An aspartate stands out on one helix of the target, a PqqD family protein, placing a negative charge beside a hydrophobic patch that runs from that helix to the edge of a β-strand. The binder is a nanobody directed at this surface. All structures and outcomes here are computed, so each change in binding is a prediction and not a measurement.

Target sequence: MIFPPETVFTRSPDPLTTEIDGDVVMMDLASSAYFNLDSIGAAIWARLETPTRFEDLCGELHARYDAPLDIIRRDVAALLADMLTHGLVRKEAT

Starting nanobody: QVQLQESGGGLVQAGGSLRLSCAASGNTFSIDRMGWYRQAPGKEREFVAAIRRVGFSIYADSVKGRFTISRDNAKNTVYLQMNSLKPEDTAVYYCASGYGEYWGQGTQVTVSS

Numbering is sequential along each chain and follows no antibody scheme. At the start, the binder's CDR2 lies along the strand, with Gly55, Ser57 and Tyr59 forming backbone hydrogen bonds to target Asp38, Asn36 and Tyr34. Binder Val54 and Phe56 cover the hydrophobic patch, while Arg52 forms a salt bridge with the helix aspartate, target Asp82. Edits are always made on the working design, the best nanobody so far.

## Design 1: positions 29, 57 and 58

With Phe29→Leu in CDR1 and Ser57→Gln and Ile58→Leu in CDR2, the design scores about level with the start. Gln57 keeps the backbone pairing and adds hydrogen bonds to target Asn36 and Asp38. Position 29 still only grazes target Arg74, and Leu58 rests on target Phe35 as isoleucine does, but binder Phe56 loses target Met83. Gains and losses may cancel, and no edit is kept.

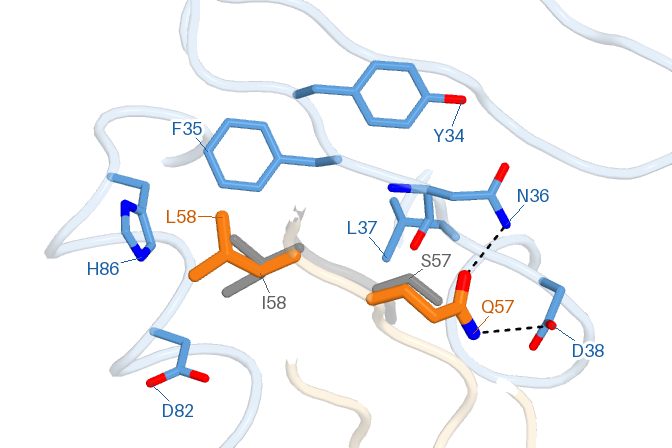
Ser57→Gln and Ile58→Leu near target Phe35, Asn36 and Asp38, with old side chains gray, new ones orange and target residues blue. In every panel, a dashed line is a polar contact in that particular model; the text follows the consensus of the predictions, so the two can differ.

## Design 2: position 59

Tyr59→Trp, in CDR2, scores below the working design. The tyrosine meets target Tyr34 through both backbone and ring, whereas the tryptophan variant cannot be placed reliably, leaving no contacts to explain the drop. Tyr59 stays.

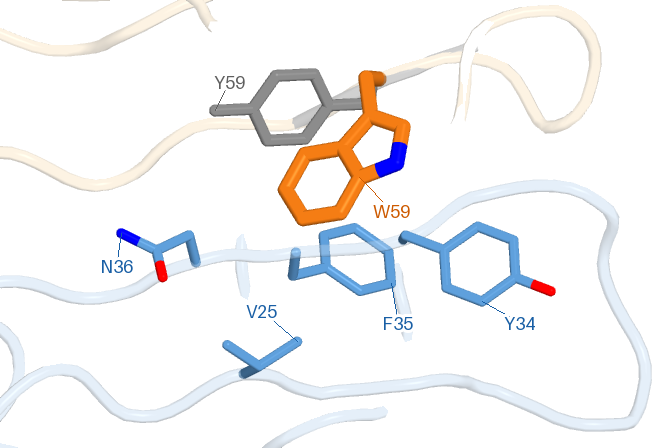
Tyr59→Trp beside target Tyr34, Phe35 and Asn36.

## Design 3: position 52

With Arg52→His in CDR2, the modelled interface improves greatly. Arginine touches target Ala78 and pairs with Asp82; histidine hydrogen-bonds to that aspartate and packs against target Ala78, Leu79 and Asp82. Binder Arg33 takes over the salt bridge and binder Asp32 reaches target Ala78, although Phe56 loses touch with the aspartate. A compact ring probably fits the helix better, while a neighbor supplies the charge. His52 is carried forward.

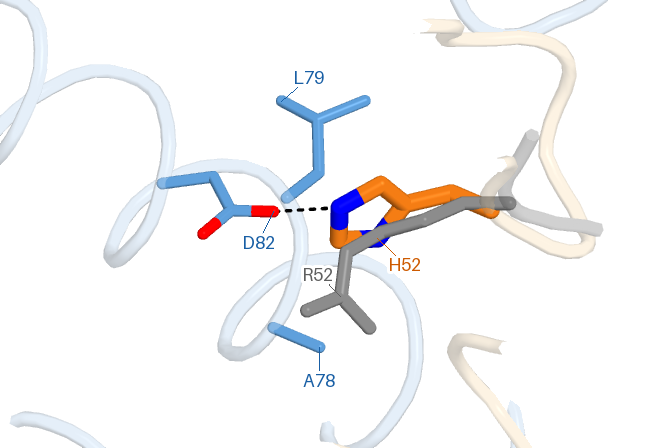
Arg52→His against target Ala78, Leu79 and Asp82.

## Design 4: position 58

Ile58→Leu, now on its own, scores below the His52 design. Isoleucine here touches target Phe35, Asp82 and His86, and leucine gives up the Asp82 contact. The two are equal in size, so the position of the branch appears to matter. Ile58 is retained.

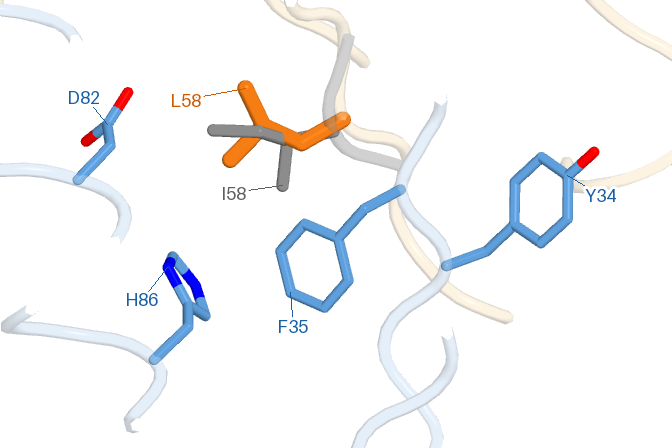
Ile58→Leu among target Phe35, Asp82 and His86.

## Design 5: positions 53, 54 and 56

Arg53→Lys, Val54→Tyr and Phe56→Met, all in CDR2, make the modelled interface deteriorate sharply. Lys53 keeps the salt bridge to target Asp75 but lies near the like charge of target Arg74. Tyr54 trades target Leu79 for Val76, and Met56 loses the ring's contacts with target Phe35 and Leu88. Poorer coverage of the hydrophobic patch is a plausible cause, though no edit is isolated. All are dropped.

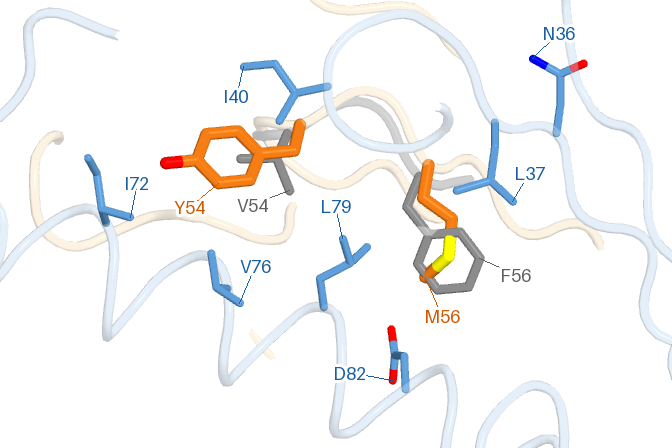
Phe56→Met and Val54→Tyr near target Leu37, Ile40, Val76 and Leu79.

## Design 6: position 59

Tyr59→Trp, this time alongside His52, scores below the working design. The larger ring keeps target Tyr34 and extends to Phe35 and Asn36, and binder Asp61 gains a hydrogen bond to target Tyr34. However, His52 loses target Leu79 and Ile58 loses target His86. Extra contact on the strand may come at the expense of the helix, and the edit is set aside.

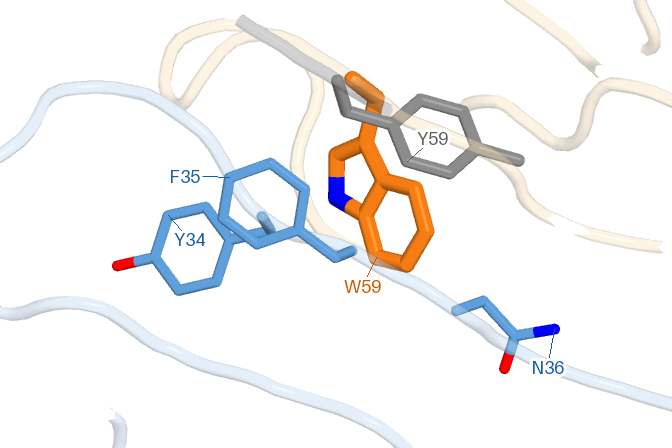
Tyr59→Trp along target Tyr34, Phe35 and Asn36.

## Design 7: position 54

Val54→Lys scores far below the working design. Valine nestles among target Ile40, Asp75 and Leu79, with its backbone bonded to target Gly41. The variant has no dependable pose, but a long, charged side chain would be expected to suit this largely nonpolar spot poorly. Val54 stays.

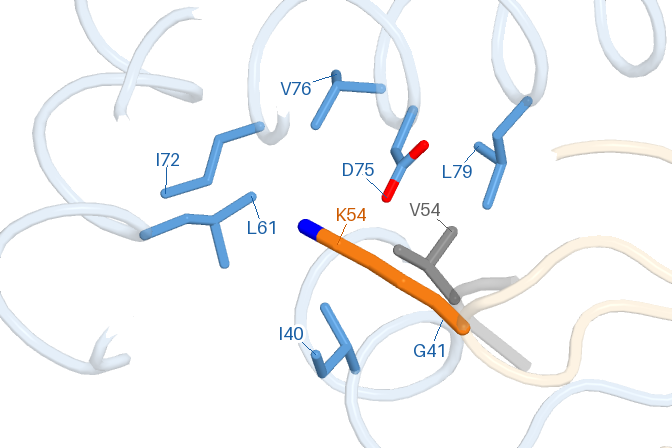
Val54→Lys laid onto the earlier design's pose, near target Ile40, Asp75 and Leu79.

## Design 8: positions 52, 56 and 57

His52→Phe, Phe56→Tyr and Ser57→Gln come together, and the modelled interface improves. Phe52 lies against target Ala78 and Asp82, without histidine's hydrogen bond or its contact with target Leu79. Tyr56 now hydrogen-bonds to the aspartate, while its ring keeps target Phe35, Leu37, Leu79 and Met83 and loses Leu88. Gln57 adds a hydrogen bond to target Asn36.

The Arg33 salt bridge disappears, as does the backbone bond from Val54 to target Gly41. The new polar contacts may outweigh these losses, but the gain cannot be assigned to any one edit. All three enter the working design.

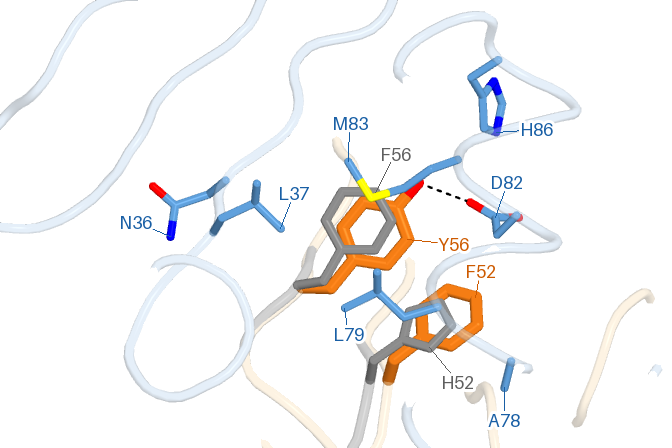
Phe56→Tyr and His52→Phe near target Leu37, Ala78, Leu79, Asp82 and Met83.

## Design 9: positions 32, 55 and 99

Combining Asp32→Glu in CDR1, Gly55→Leu in CDR2 and Tyr99→Arg in CDR3 gives a variant that scores far below the working design. Glu32 keeps a salt bridge with target Arg74 but loses target Ala78. Leu55 retains its backbone bond and adds contact with target Ile40 and Asp75. At target Asp82, Arg99 replaces a hydrogen bond with a salt bridge and binder Arg33 also pairs, while Phe52 loses contact. These changes do not clearly explain so large a drop. None is kept.

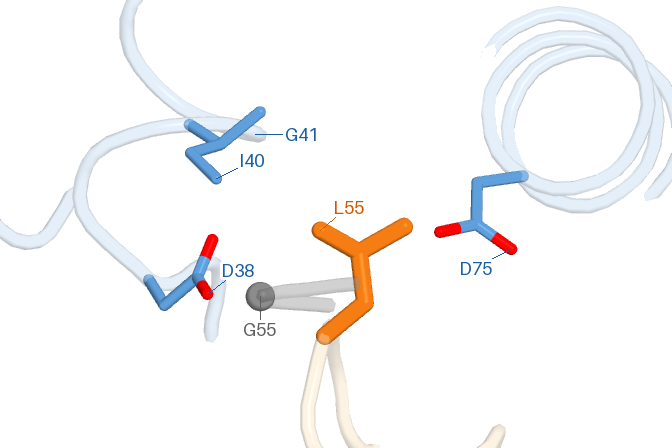
Gly55→Leu near target Asp38, Ile40, Gly41 and Asp75.

## Design 10: positions 55, 56 and 59

Under Gly55→Trp, Tyr56→Thr and Tyr59→Ala, the modelled interface deteriorates severely, and no reliable complex emerges. The edits put bulk where glycine pairs with target Asp38, take the ring off the hydrophobic patch and trim the residue opposite target Tyr34. Any of these could be responsible, and all are discarded.

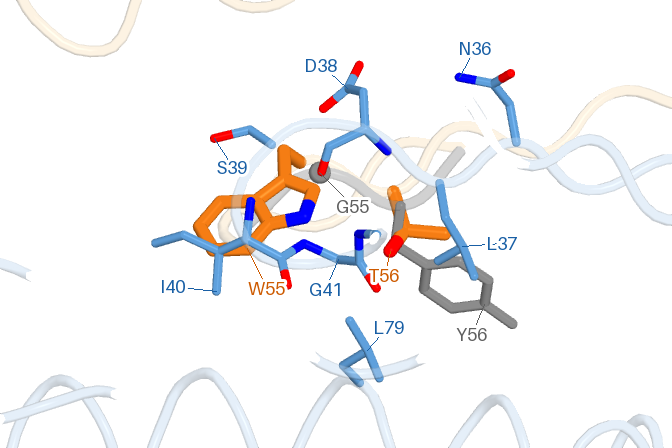
Tyr56→Thr and Gly55→Trp laid onto the earlier design's pose, near target Leu37, Asp38, Ile40 and Leu79.

## Design 11: position 54

Val54→Glu scores far below the working design, with its placement uncertain. In valine's spot, a carboxylate would face target Ile40 and Leu79 and the like charge of Asp75. Since lysine also fares badly, the likelier problem is losing a small hydrophobic group to a charge of either sign. Valine remains.

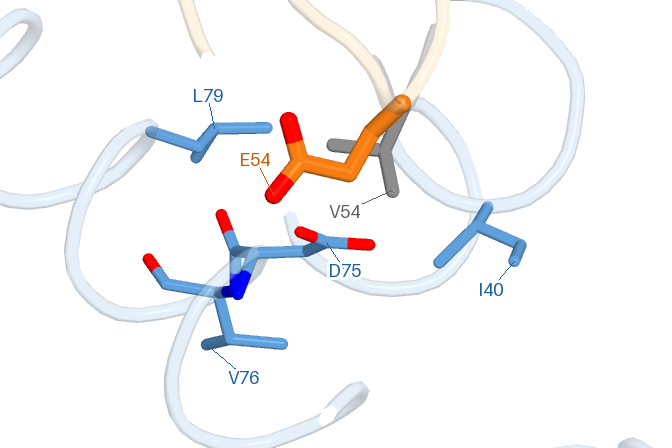
Val54→Glu laid onto the earlier design's pose, among target Ile40, Asp75, Val76 and Leu79.

## Design 12: positions 55, 59 and 99

After Gly55→Glu, Tyr59→Phe and Tyr99→Arg, the modelled interface deteriorates greatly. The original residues hydrogen-bond to target Asp38, Tyr34 and Asp82, respectively, but the new pose is too doubtful to read. Repulsion between Glu55 and target Asp38 is one possibility that this combination cannot establish. The working design is unchanged.

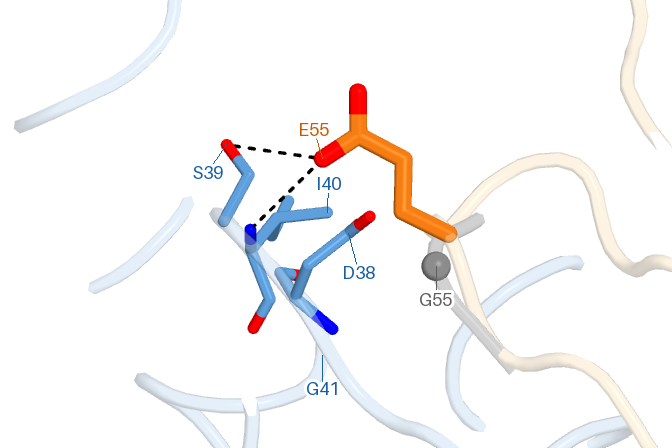
Gly55→Glu beside target Asp38, Ser39, Ile40 and Gly41.

## Design 13: positions 52, 55 and 56

Phe52→Leu, Gly55→Ala and Tyr56→Ile together score far below the working design. No trustworthy pose is available. Aliphatic side chains replace the rings that meet target Asp82, removing the Tyr56 hydroxyl and probably covering less surface, although the methyl added at position 55 could also contribute. The edits are dropped.

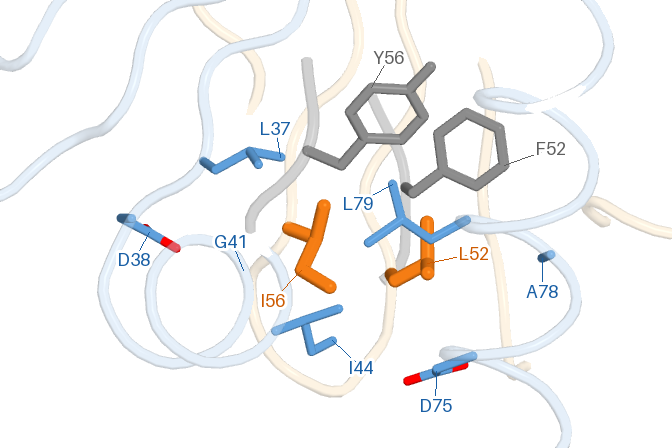
Tyr56→Ile and Phe52→Leu near target Leu37, Ala78 and Leu79.

## Design 14: position 57

With Gln57→Arg, the modelled interface deteriorates sharply. Arginine preserves glutamine's hydrogen bonding to target Asn36, backbone included, and adds a salt bridge to target Asp38. The contacts look favorable and do not account for the result, a reminder that an added charge pair guarantees no gain. Gln57 stays.

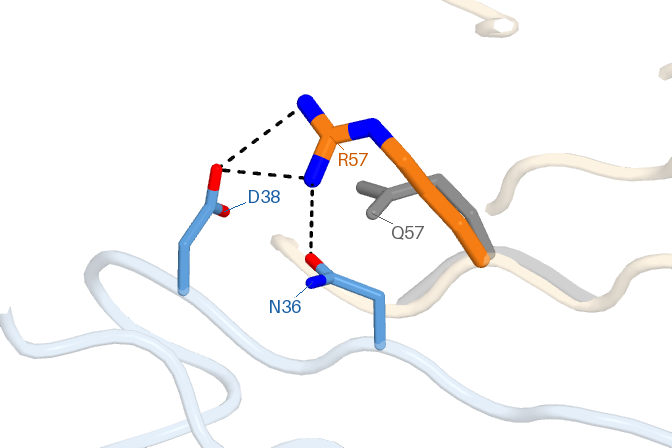
Gln57→Arg beside target Asn36 and Asp38.

## Design 15: position 58

Ile58→Thr scores far below the working design and leaves the complex poorly defined. Isoleucine leans on target Phe35. Threonine shares its β-branching but is smaller and polar, which suggests that branching is not enough without hydrophobic surface. The edit is not kept.

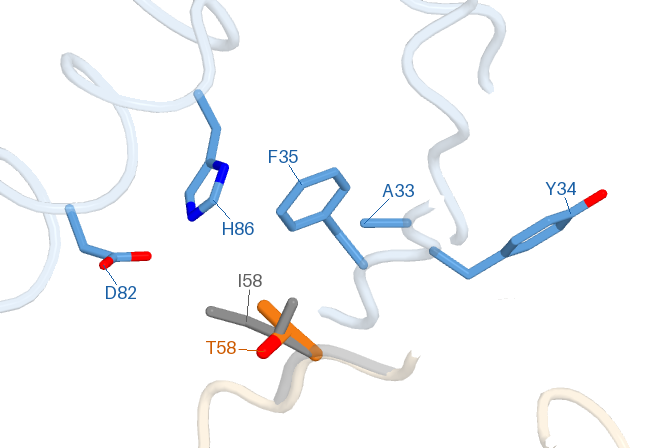
Ile58→Thr laid onto the earlier design's pose, near target Phe35, Asp82 and His86.

## Design 16: positions 32, 55 and 58

The variant carrying Asp32→Val, Gly55→Tyr and Ile58→Trp scores far below the working design. Its position on the target is unresolved. Valine cannot keep the salt bridge to target Arg74, and the large rings may crowd target Asp38 and Phe35, but these effects cannot be separated. Nothing carries forward.

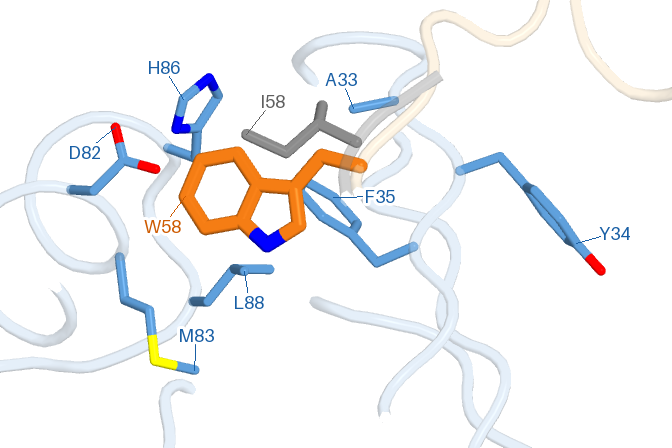
Ile58→Trp near target Phe35, Met83, His86 and Leu88.

## Design 17: position 58

Ile58→Tyr makes the modelled interface deteriorate greatly. Tyrosine holds on to target Phe35, reaches Asp82 and His86, and hydrogen-bonds to the aspartate, so the contacts alone offer no explanation. Perhaps the ring fits awkwardly near a carboxylate already engaged by binder Tyr56 and Tyr99. Isoleucine remains.

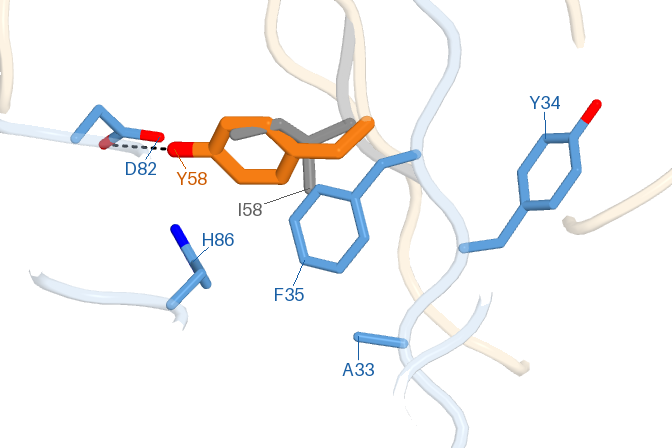
Ile58→Tyr among target Phe35, Asp82 and His86.

## Design 18: positions 52, 57 and 58

Phe52→Ser, Gln57→Thr and Ile58→Glu score far below the working design, with no convincing pose. The edits remove the ring on target Ala78, shorten the side chain bonded to target Asn36 and set a charge beside target Phe35. Each is a plausible cost, and none is adopted.

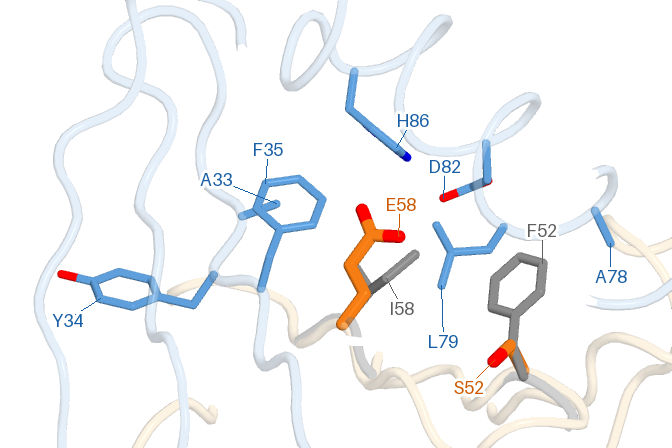
Ile58→Glu and Phe52→Ser laid onto the earlier design's pose, near target Phe35, Ala78 and Asp82.

## Design 19: positions 53, 57 and 99

With Arg53→Ile, Gln57→Ser and Tyr99→Gly, the modelled interface deteriorates severely. In the working design, Arg53 lies against target Arg74 and Asp75, while Gln57 and Tyr99 hydrogen-bond to target Asn36 and Asp82. Losing these polar side chains may matter, but the variant's placement is too uncertain to tell. The edits are discarded.

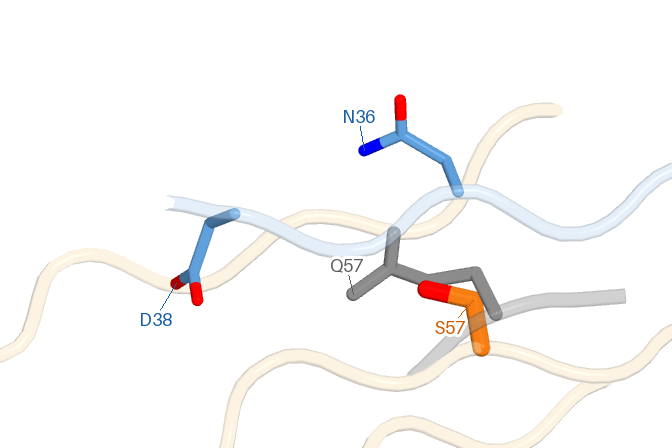
Gln57→Ser beside target Asn36 and Asp38.

## The resulting nanobody

Design 8 is the best overall and scores far above the start. It carries Arg52→Phe, reached by way of histidine, together with Phe56→Tyr and Ser57→Gln.

Final sequence: QVQLQESGGGLVQAGGSLRLSCAASGNTFSIDRMGWYRQAPGKEREFVAAIFRVGYQIYADSVKGRFTISRDNAKNTVYLQMNSLKPEDTAVYYCASGYGEYWGQGTQVTVSS

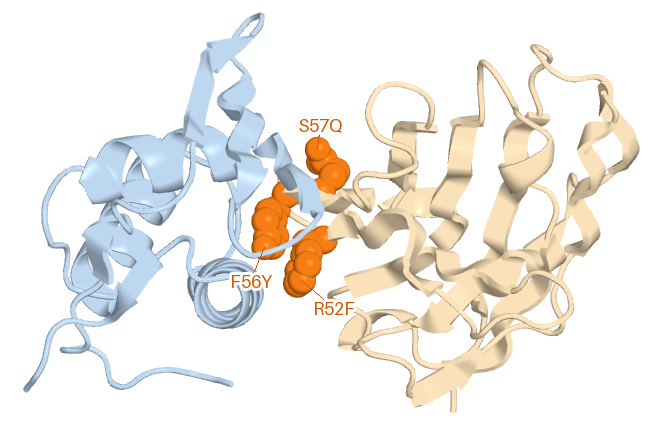
The whole final complex, with the target pale blue, the binder pale orange and the side chains that differ from the start as orange spheres.

## What this target wants

The predictions favor a CDR2 whose backbone, at positions 55, 57 and 59, pairs with target Asp38, Asn36 and Tyr34, and whose side chains fill the neighboring hydrophobic patch. Small, nonpolar Val54 suits target Ile40 and Leu79, an aromatic ring at 56 spans target Phe35, Leu37, Leu79 and Met83, and Ile58 suits target Phe35.

Near target Asp82, they favor a ring over arginine at binder position 52, where histidine gives the only gain traced to a single edit. Phe52, Tyr56 and Gln57 are favored as a set, with binder Tyr56 and Tyr99 hydrogen-bonding to the aspartate.

The predictions disfavor either charge at binder position 54, arginine at 57, tryptophan at 59, and leucine, threonine or tyrosine at 58. Keeping Gly55 is prudent, since every design replacing it scores far lower, though always with other edits present. Added contacts often accompany a loss in predicted binding here, so close fit appears a better guide than extra bulk or charge.